Scientist: Which surface of the target does this antibody Fv cover? These are the starting sequences.

Target, large ribosomal subunit protein uL22 from the Microgenomates group: MEIIAQANSLRISTRKVRLVADAIRDLSVDGALSMLENTSKRGSYVLKKAVDSAVANAVTNSGLKKENLTIKAIEVTEGAFLKRFRPSTRGRVHPYKRRATNIKIILEGEKK

Binder: VH: QVQLVQSGAEVKKPGSSVKVSCKASGGSIDFIFDHWVRQAPGQGLEYLGYIAPELDLTNYNEKFKGRVTITADKSTSTAYMELSSLRSEDTAVYYCARKGSYEYGSSYYYWGQGTMVTVSS VL: DVVMTQSPLSLPVTLGQPASISCRSSQSSSKGNPKLNLYWFQQRPGQSPRRLIYKLSNLDSGVPDRFSGSGSGTDFTLKISRVEAEDVGVYYCMQLVGHFLTFGQGTKLEIK

Here is the predicted structure of the unmutated complex.
């Protein structure tokens, strides 16, 4: 049974998130969460939130045990950048761009 | 092809320190983990600890806490292991093993050639 | 602390015959994920250790298919279907527990 959690359009470098994802991809769910808690990087915060969400969904909504969950996949991709405009007091519009990062966590587990 | 090249053999007196280097050659990639392992003559493998430079993490085997320090220089793709308060039982070959960036869904580990450290009484 | 126990510690084998090496982890199955964290290493005389098998049963690049890994729970096995002269050396199981590498004692394989 697969449990999916997504976090889209995050305002963080895709490279920064991929480095943290590479560190946890081979761990158990408990090992991954422990490492993410011991890291003060912003990439670890967004990944921890995503993993916590997936675990909560697995436990609460699907009745799976946390210790039976495994990380099947972590996908970190560049999302579409957001084109933004800032109004000016002189009536001019100043365009700027924001890059976005998408995270998809896939857990796998069995019912009891 | 990426290789890990370690610094040369050392002979040390008891009570002193040794610092072994481990440098990537033939390519430069972000390193995720650099592990240190030793092997006393005729013995098995013994783990010292790791550094994860991109995460600002270090972690040491409890047996060696207080004596081992692992550091890294990302700009040169080089890791260092320093062992202090050397004893004769620290005589061993010291290896680095490094996990590189994720490629094709597998963890890939590189091993250095080993560095003989002899602690003579 | 996790302890990895190998059996046998010395394994004389006739050329062309099968060999089997066992490894047992003291870590209970409720805390481990053997599919993600069990490895086998080979150390030929005078050489650095090299990975043979990663994540329980996957052969590393360039490893002959006469090698296989299996196991469940805390019990793991490395098999060589037909021992060749180049297989002489020491074999280590290793478990990755929270990124710590925990090695077994080693099994010395010899041609008798």
């Amino acid at each position: 049974m697969e449990i999916i959690a997504q976090a889209n359009s995050l305002r963080i470098s895709t490279r920064k998130v991929r480095l943290v994802a590479d560190a946890i991809r081979d761990l158990s769910v408990d090992g991954a969460l422990s490492m993410l808690e011991n890291t003060s990087k912003r990439g670890s915060y967004v990944l921890k939130k995503a993993v916590d969400s997936a675990v909560a969904n697995a436990v609460t909504n699907s009745g799976l045990k946390k210790e039976n969950l495994t990380i099947k996949a972590i996908e970190v991709t560049e999302g579409a950048f957001l084109k933004r405009f800032r109004p000016s007091t002189r009536g001019r519009v100043h365009p700027y761009k924001r890059r976005a990062t998408n995270i998809k966590i896939i857990l796998e587990g069995e019912k009891k | 092809q990426v290789q890990l090249v370690q610094s040369g053999a050392e002979v040390k007196k008891p009570g002193s320190s040794v610092k072994v280097s481990c440098k990537a050659s033939g390519g430069s990639i972000d390193f995720i983990f650099d592990h240190w392992v030793r092997q006393a003559p005729g013995q098995g493998l013994e783990y010292l600890g790791y550094i994860a430079p991109e995460l600002d993490l270090t972690n040491y085997n409890e047996k060696f806490k207080g004596r081992v320090t692992i550091t890294a220089d990302k700009s040169t793709s080089t890791a260092y292991m320093e062992l202090s308060s050397l004893r004769s039982e620290d005589t061993a070959v010291y290896y680095c093993a490094r996990k590189g960036s994720y490629e094709y869904g597998s963890s890939y580990y590189y091993w250095g050639q080993g560095t003989m450290v002899t602690v003579s009484s | 602390d996790v302890v990895m126990t190998q059996s046998p510690l010395s394994l004389p084998v006739t050329l062309g015959q099968p060999a089997s090496i066992s490894c047992r982890s003291s870590q209970s199955s409720s805390k481990g994920n053997p599919k993600l964290n069990l490895y086998w290493f080979q150390q030929r005389p005078g050489q650095s250790p090299r990975r043979l098998i990663y994540k329980l049963s996957n052969l590393d690049s360039g490893v002959p298919d006469r090698f296989s890994g299996s196991g469940s729970g805390t019990d793991f096995t490395l098999k060589i279907s037909r021992v060749e002269a180049e297989d002489v050396g020491v074999y280590y199981c290793m478990q990755l527990v929270g990124h710590f590498l925990t090695f077994g004692q080693g099994t010395k394989l010899e041609i008798k």

Colleague: A largely helical patch, where the target's nonpolar L19, A23, L27 and M35 lie among charged R15, D22, R25, D26 and K41. Binder positions carry VH or VL, numbered sequentially along each chain. Every structure and binding outcome here is computed rather than measured.

Scientist: Is VH F33Y with VL N33Q/G98E predicted to strengthen the hold on the target?

Colleague: Yes, predicted binding strengthens, making this the current lead. VH Y33 keeps the ring's contacts with target A23 and M35 and adds a hydrogen bond to the A23 backbone. That may help, but the VL substitutions, despite making little contact, could also contribute.

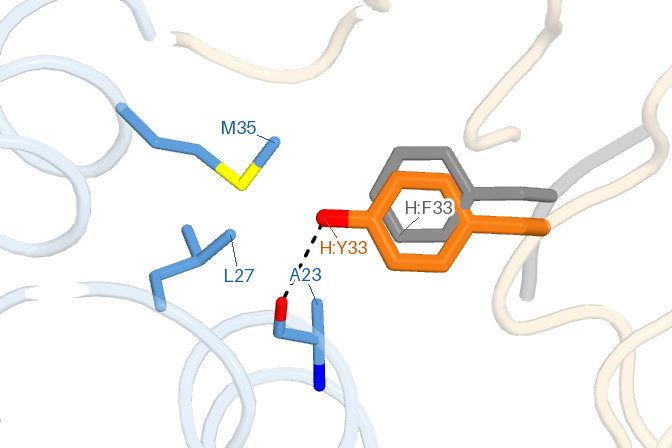
VH F33Y beside target A23, L27 and M35, with the old side chain gray, the new one orange and target residues blue. In every panel, a dashed line is a polar contact in that particular model; the text counts only contacts that most of the models share.

Scientist: Is modelled binding diminished in the VH Y33I/K99R/Y102M variant?

Colleague: Yes, it is diminished in the model. VH I33 loses the hydrogen bond to target A23 and contact with M35, while VH M102 no longer rests against target R25. Removing both rings apparently outweighs a salt bridge from VH R99 to target D26.

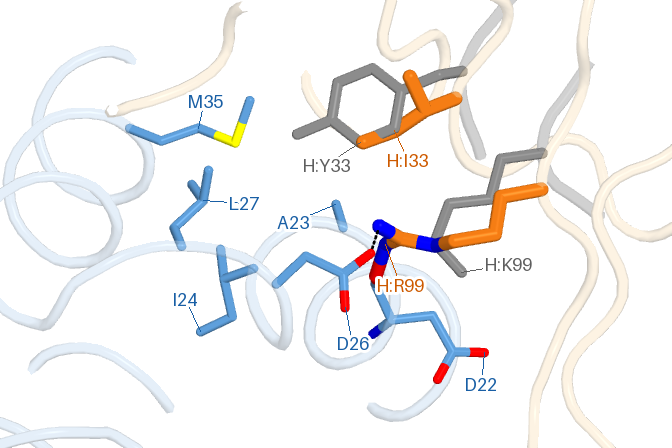
VH Y33I/K99R with target D22, A23, D26 and M35.

Scientist: How would you rate VH I32K/E54M for predicted affinity?

Colleague: Strongly negative, most likely. VH I32 nestles against target L19, D22 and A23, whereas lysine finds no stable partner. VH M54 still meets target L19, so the likelier problem is putting a charge where a branched hydrocarbon fits.

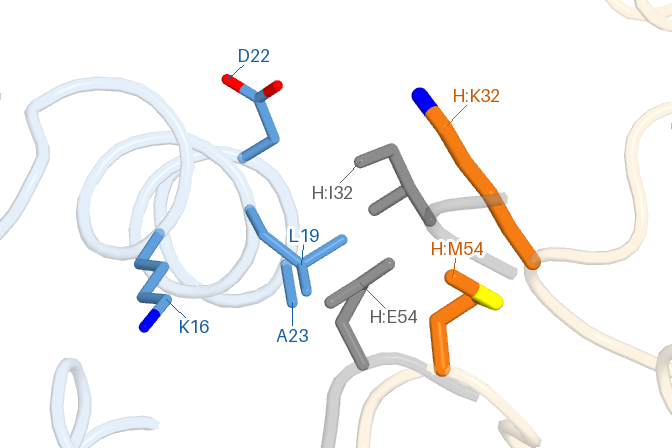
VH I32K/E54M with target L19, D22 and A23.

Scientist: Does VH I29P/D30S/I32P with VL N37S tighten the modelled grip?

Colleague: No, predicted binding weakens. VH S30 loses the salt bridge to target R15, and VH P32 keeps target D22 and A23 but lets go of L19. Two prolines may also constrain CDR-H1 unfavorably.

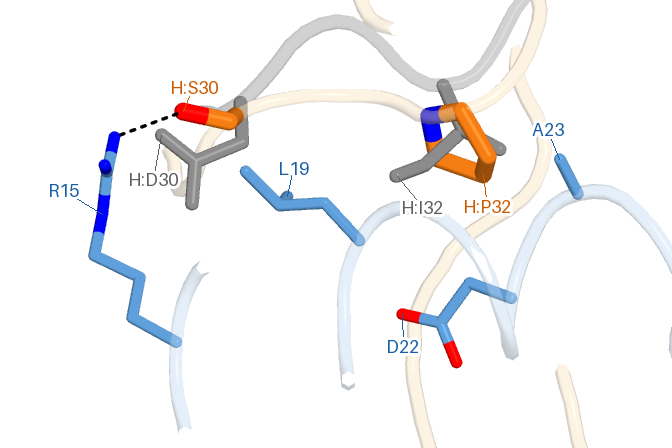
VH D30S/I32P with target R15, L19, D22 and A23.

Scientist: Is binding expected to suffer with VH D30S/Y33F/D34T/S101T?

Colleague: Yes, it is expected to fall. The bridge to target R15 goes, VH F33 lacks the hydroxyl for bonding to target A23, and both VH F33 and VH L55 lose target M35. No single substitution can take the blame.

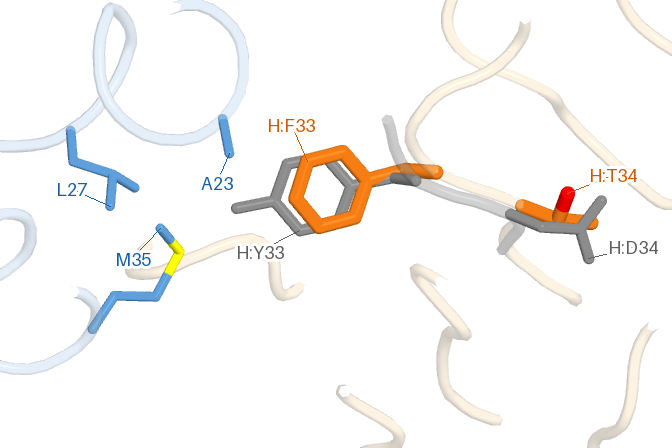
VH Y33F/D34T with target A23, L27 and M35.

Scientist: Positive, negative or null for affinity: VH Y50K/K99R with VL L96I/H99F?

Colleague: Negative, by prediction. VL F99 extends its contacts to target G31 and S34, and VH R99 pairs with target D26. But CDR-H1 loses packing against target L19 and M35, suggesting that these gains come at the cost of fit elsewhere.

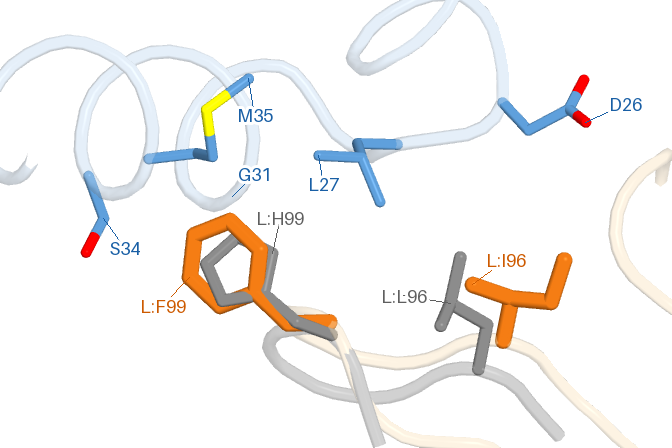
VL L96I/H99F with target D26, L27, G31, S34 and M35.

Scientist: Does VH D30S/Y108R strengthen predicted binding?

Colleague: No, the prediction stays roughly where it was, and the current lead stands. VH S30 gives up target R15 and L19, while VH position 108 makes no lasting contact either way. The R15 bridge seems dispensable here, unless the arginine compensates indirectly.

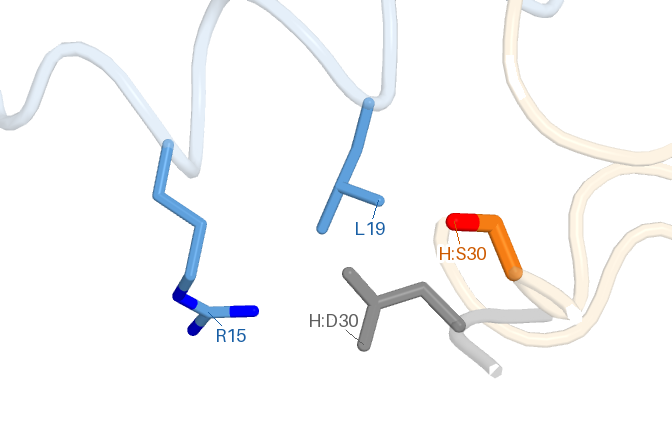
VH D30S with target R15 and L19.

Scientist: Is computed binding diminished by VH L55D/D56W/K99D?

Colleague: Yes, it drops sharply, and the model cannot place the binder reliably. In the current lead, VH L55 covers target V20, M35 and T39, and VH D56 pairs with target K41. Plausibly, the variant puts charge on a greasy patch, breaks that pair and brings VH D99 near the target's acidic D22 and D26.

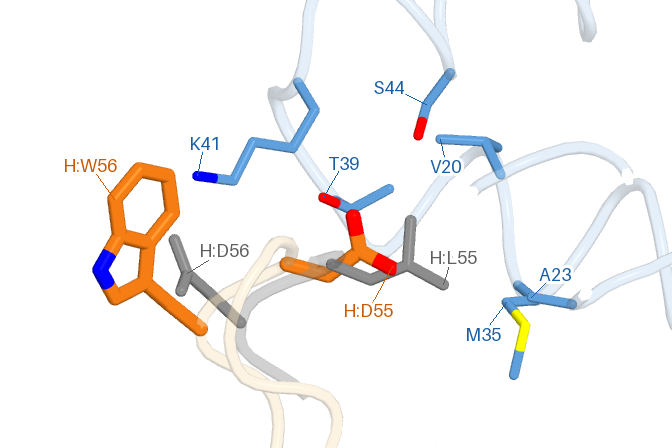
VH L55D/D56W laid onto the earlier design's pose, with target V20, M35, T39 and K41.

Scientist: How does VH A52I/K99R/S107Y/Y109E rate for expected affinity?

Colleague: Positive, most likely, and it becomes the current lead. Two larger side chains now reach the target: VH I52 meets M35, and VH Y107 lies against D22 and D26, hydrogen bonding to the D22 backbone. VH R99 bridges to target D26, but it also does so in two losing variants, so that bridge guarantees nothing.

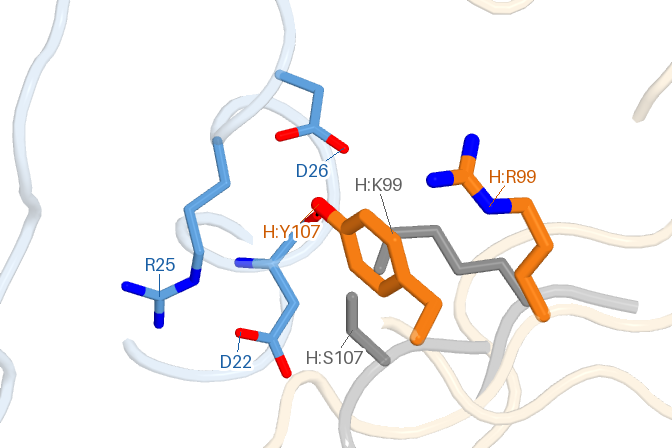
VH K99R/S107Y with target D22, R25 and D26.

Scientist: Should VH Y33V with VL S30P/L36K strengthen the modelled hold?

Colleague: Yes, predicted binding improves, and all three carry forward. VH V33 loses tyrosine's contacts with target A23, and neither new VL residue engages the target. Elsewhere, VL E98 gains a hydrogen bond to the target's S28 backbone and VH L57 regains target M35. The loops may settle differently; contacts at the substituted positions don't explain the gain.

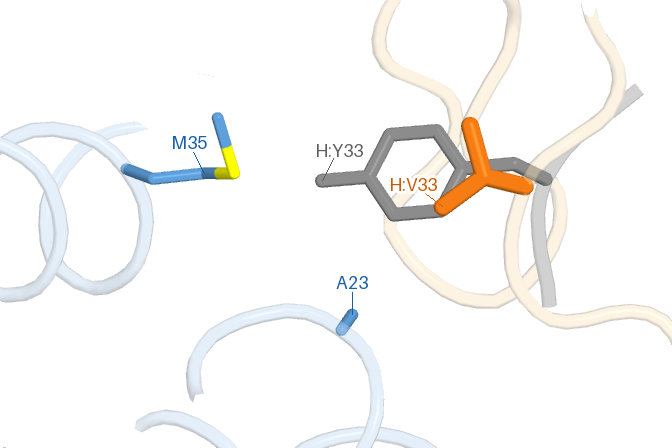
VH Y33V with target A23 and M35.

Scientist: Does VH L57V/S101T reduce predicted binding?

Colleague: No, the model has it enhanced, so this is now the current lead. The smaller VH V57 still touches target M35, VH T101 grazes target L19 as well as D22, and VH Y102 gains packing against target D22. Beta-branched side chains might steady these loops, though VH S101T also appears in an earlier losing variant.

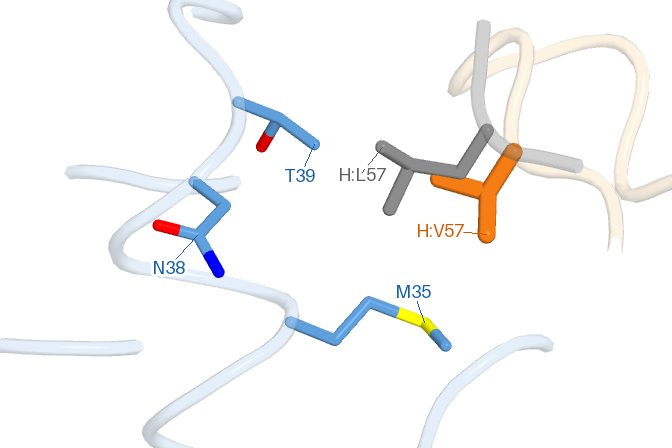
VH L57V with target M35, N38 and T39.

Scientist: What is the affinity forecast for VH Y50M/Y102N?

Colleague: Negative, most likely. VH Y102 lies against target D22 and R25, with hydrogen bonds to D22 and D26. The short asparagine keeps none of this, and VH M50 loses a faint touch on target M35. New contacts between VH Y107 and target R25 apparently cannot compensate.

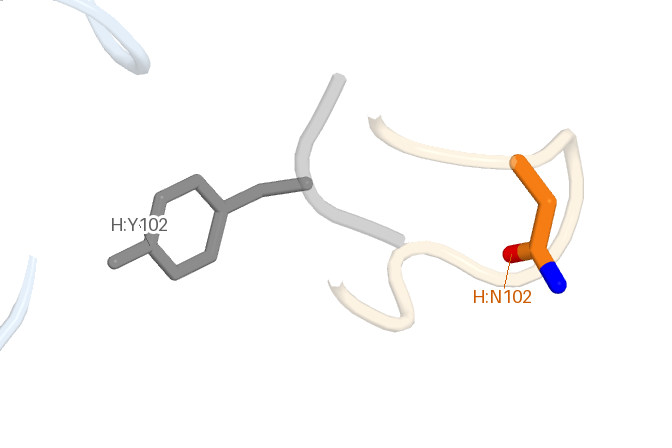
VH Y102N, with the old binder laid onto the new pose.

Scientist: Does VL Q33L/P34A/E98D firm up the predicted interaction?

Colleague: No, computed binding gets weaker. VL D98 preserves the hydrogen bonds to target S28, which VL L33 now leans on. However, VL A34 loses proline's packing against target D26 and L27, and the VH R99 salt bridge disappears. Those losses are the likelier cause.

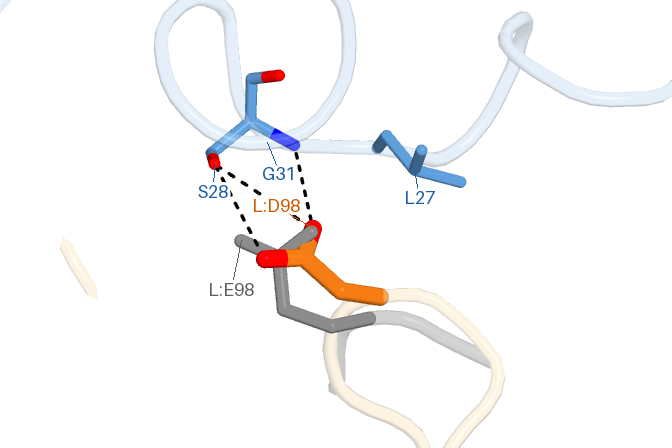
VL E98D with target L27, S28 and G31.

Scientist: Is modelled binding lower for VH Y102E with VL K31P/G32R?

Colleague: Yes, it is predicted to be lower. VH E102 forms a salt bridge with target R25 but sits near target D22, so like-charge repulsion and lost ring packing may outweigh it. VL R32 reaches target E67, while several light CDR-L1 contacts vanish.

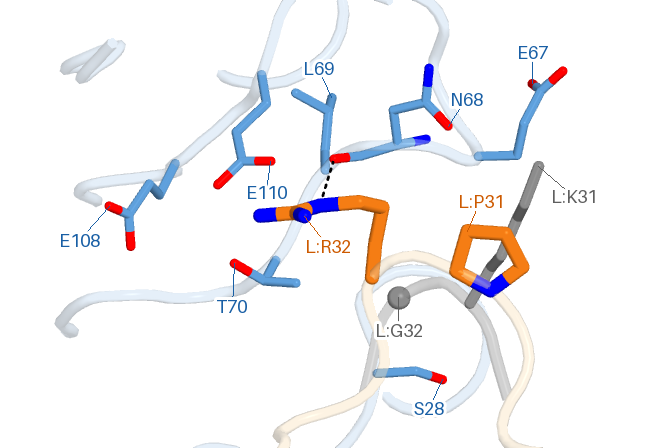
VL K31P/G32R with target S28, E67, N68 and T70.

Scientist: Would you call VH Y102L with VL Y39F positive, negative or null?

Colleague: Most likely negative for predicted affinity. VH L102 retains none of tyrosine's contacts, and VL F39 loses a glancing contact with target D26. Hydrophobic bulk alone seems insufficient at this charged patch.

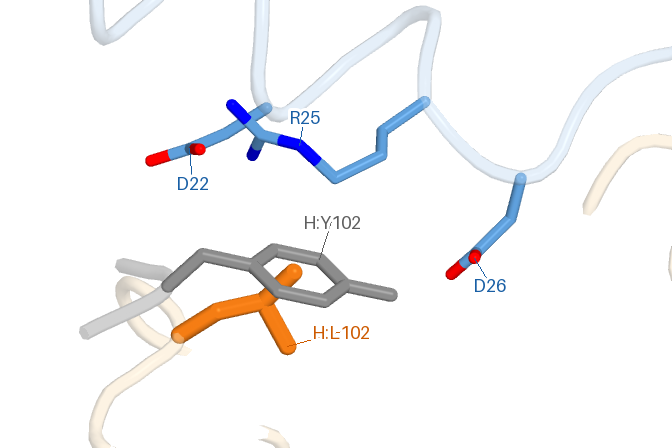
VH Y102L with target D22, R25 and D26.

Scientist: Which design comes out best overall?

Colleague: The current lead reached with VH L57V/S101T, predicted to bind far better than the start and with a confidently modelled interface. Altogether it carries VH F33V/A52I/L57V/K99R/S101T/S107Y/Y109E and VL S30P/N33Q/L36K/G98E.

Its sequence is: VH: QVQLVQSGAEVKKPGSSVKVSCKASGGSIDFIVDHWVRQAPGQGLEYLGYIIPELDVTNYNEKFKGRVTITADKSTSTAYMELSSLRSEDTAVYYCARRGTYEYGSYYEYWGQGTMVTVSS VL: DVVMTQSPLSLPVTLGQPASISCRSSQSSPKGQPKKNLYWFQQRPGQSPRRLIYKLSNLDSGVPDRFSGSGSGTDFTLKISRVEAEDVGVYYCMQLVEHFLTFGQGTKLEIK

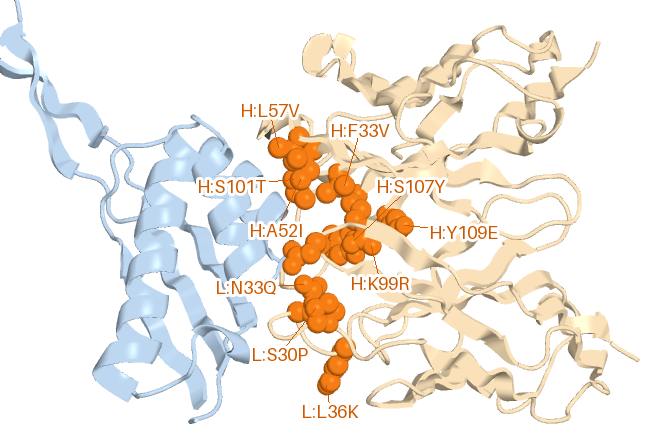
The whole final complex, with the target pale blue, the binder pale orange and side chains that differ from the start as orange spheres.

Scientist: So what does this target want from a binder?

Colleague: The predictions favor aliphatic side chains over its nonpolar patch: VH I32 on target L19 and A23, and VH I52, L55 and V57 around target M35. At target D22, R25 and D26, they favor the ring and hydrogen bonding of VH Y102, with positive VH R99 and VL K55 pairing with target D26. VL P34 and H99 cover target L27, while acidic VL E98 hydrogen bonds to target S28. The VH D30 salt bridge and an aromatic ring at VH position 33 look negotiable.

They disfavor charge at VH positions 32 and 55, acids facing target D22 and D26, and replacing VH Y102 or VL P34. Since every variant combines substitutions, each of these preferences remains an inference.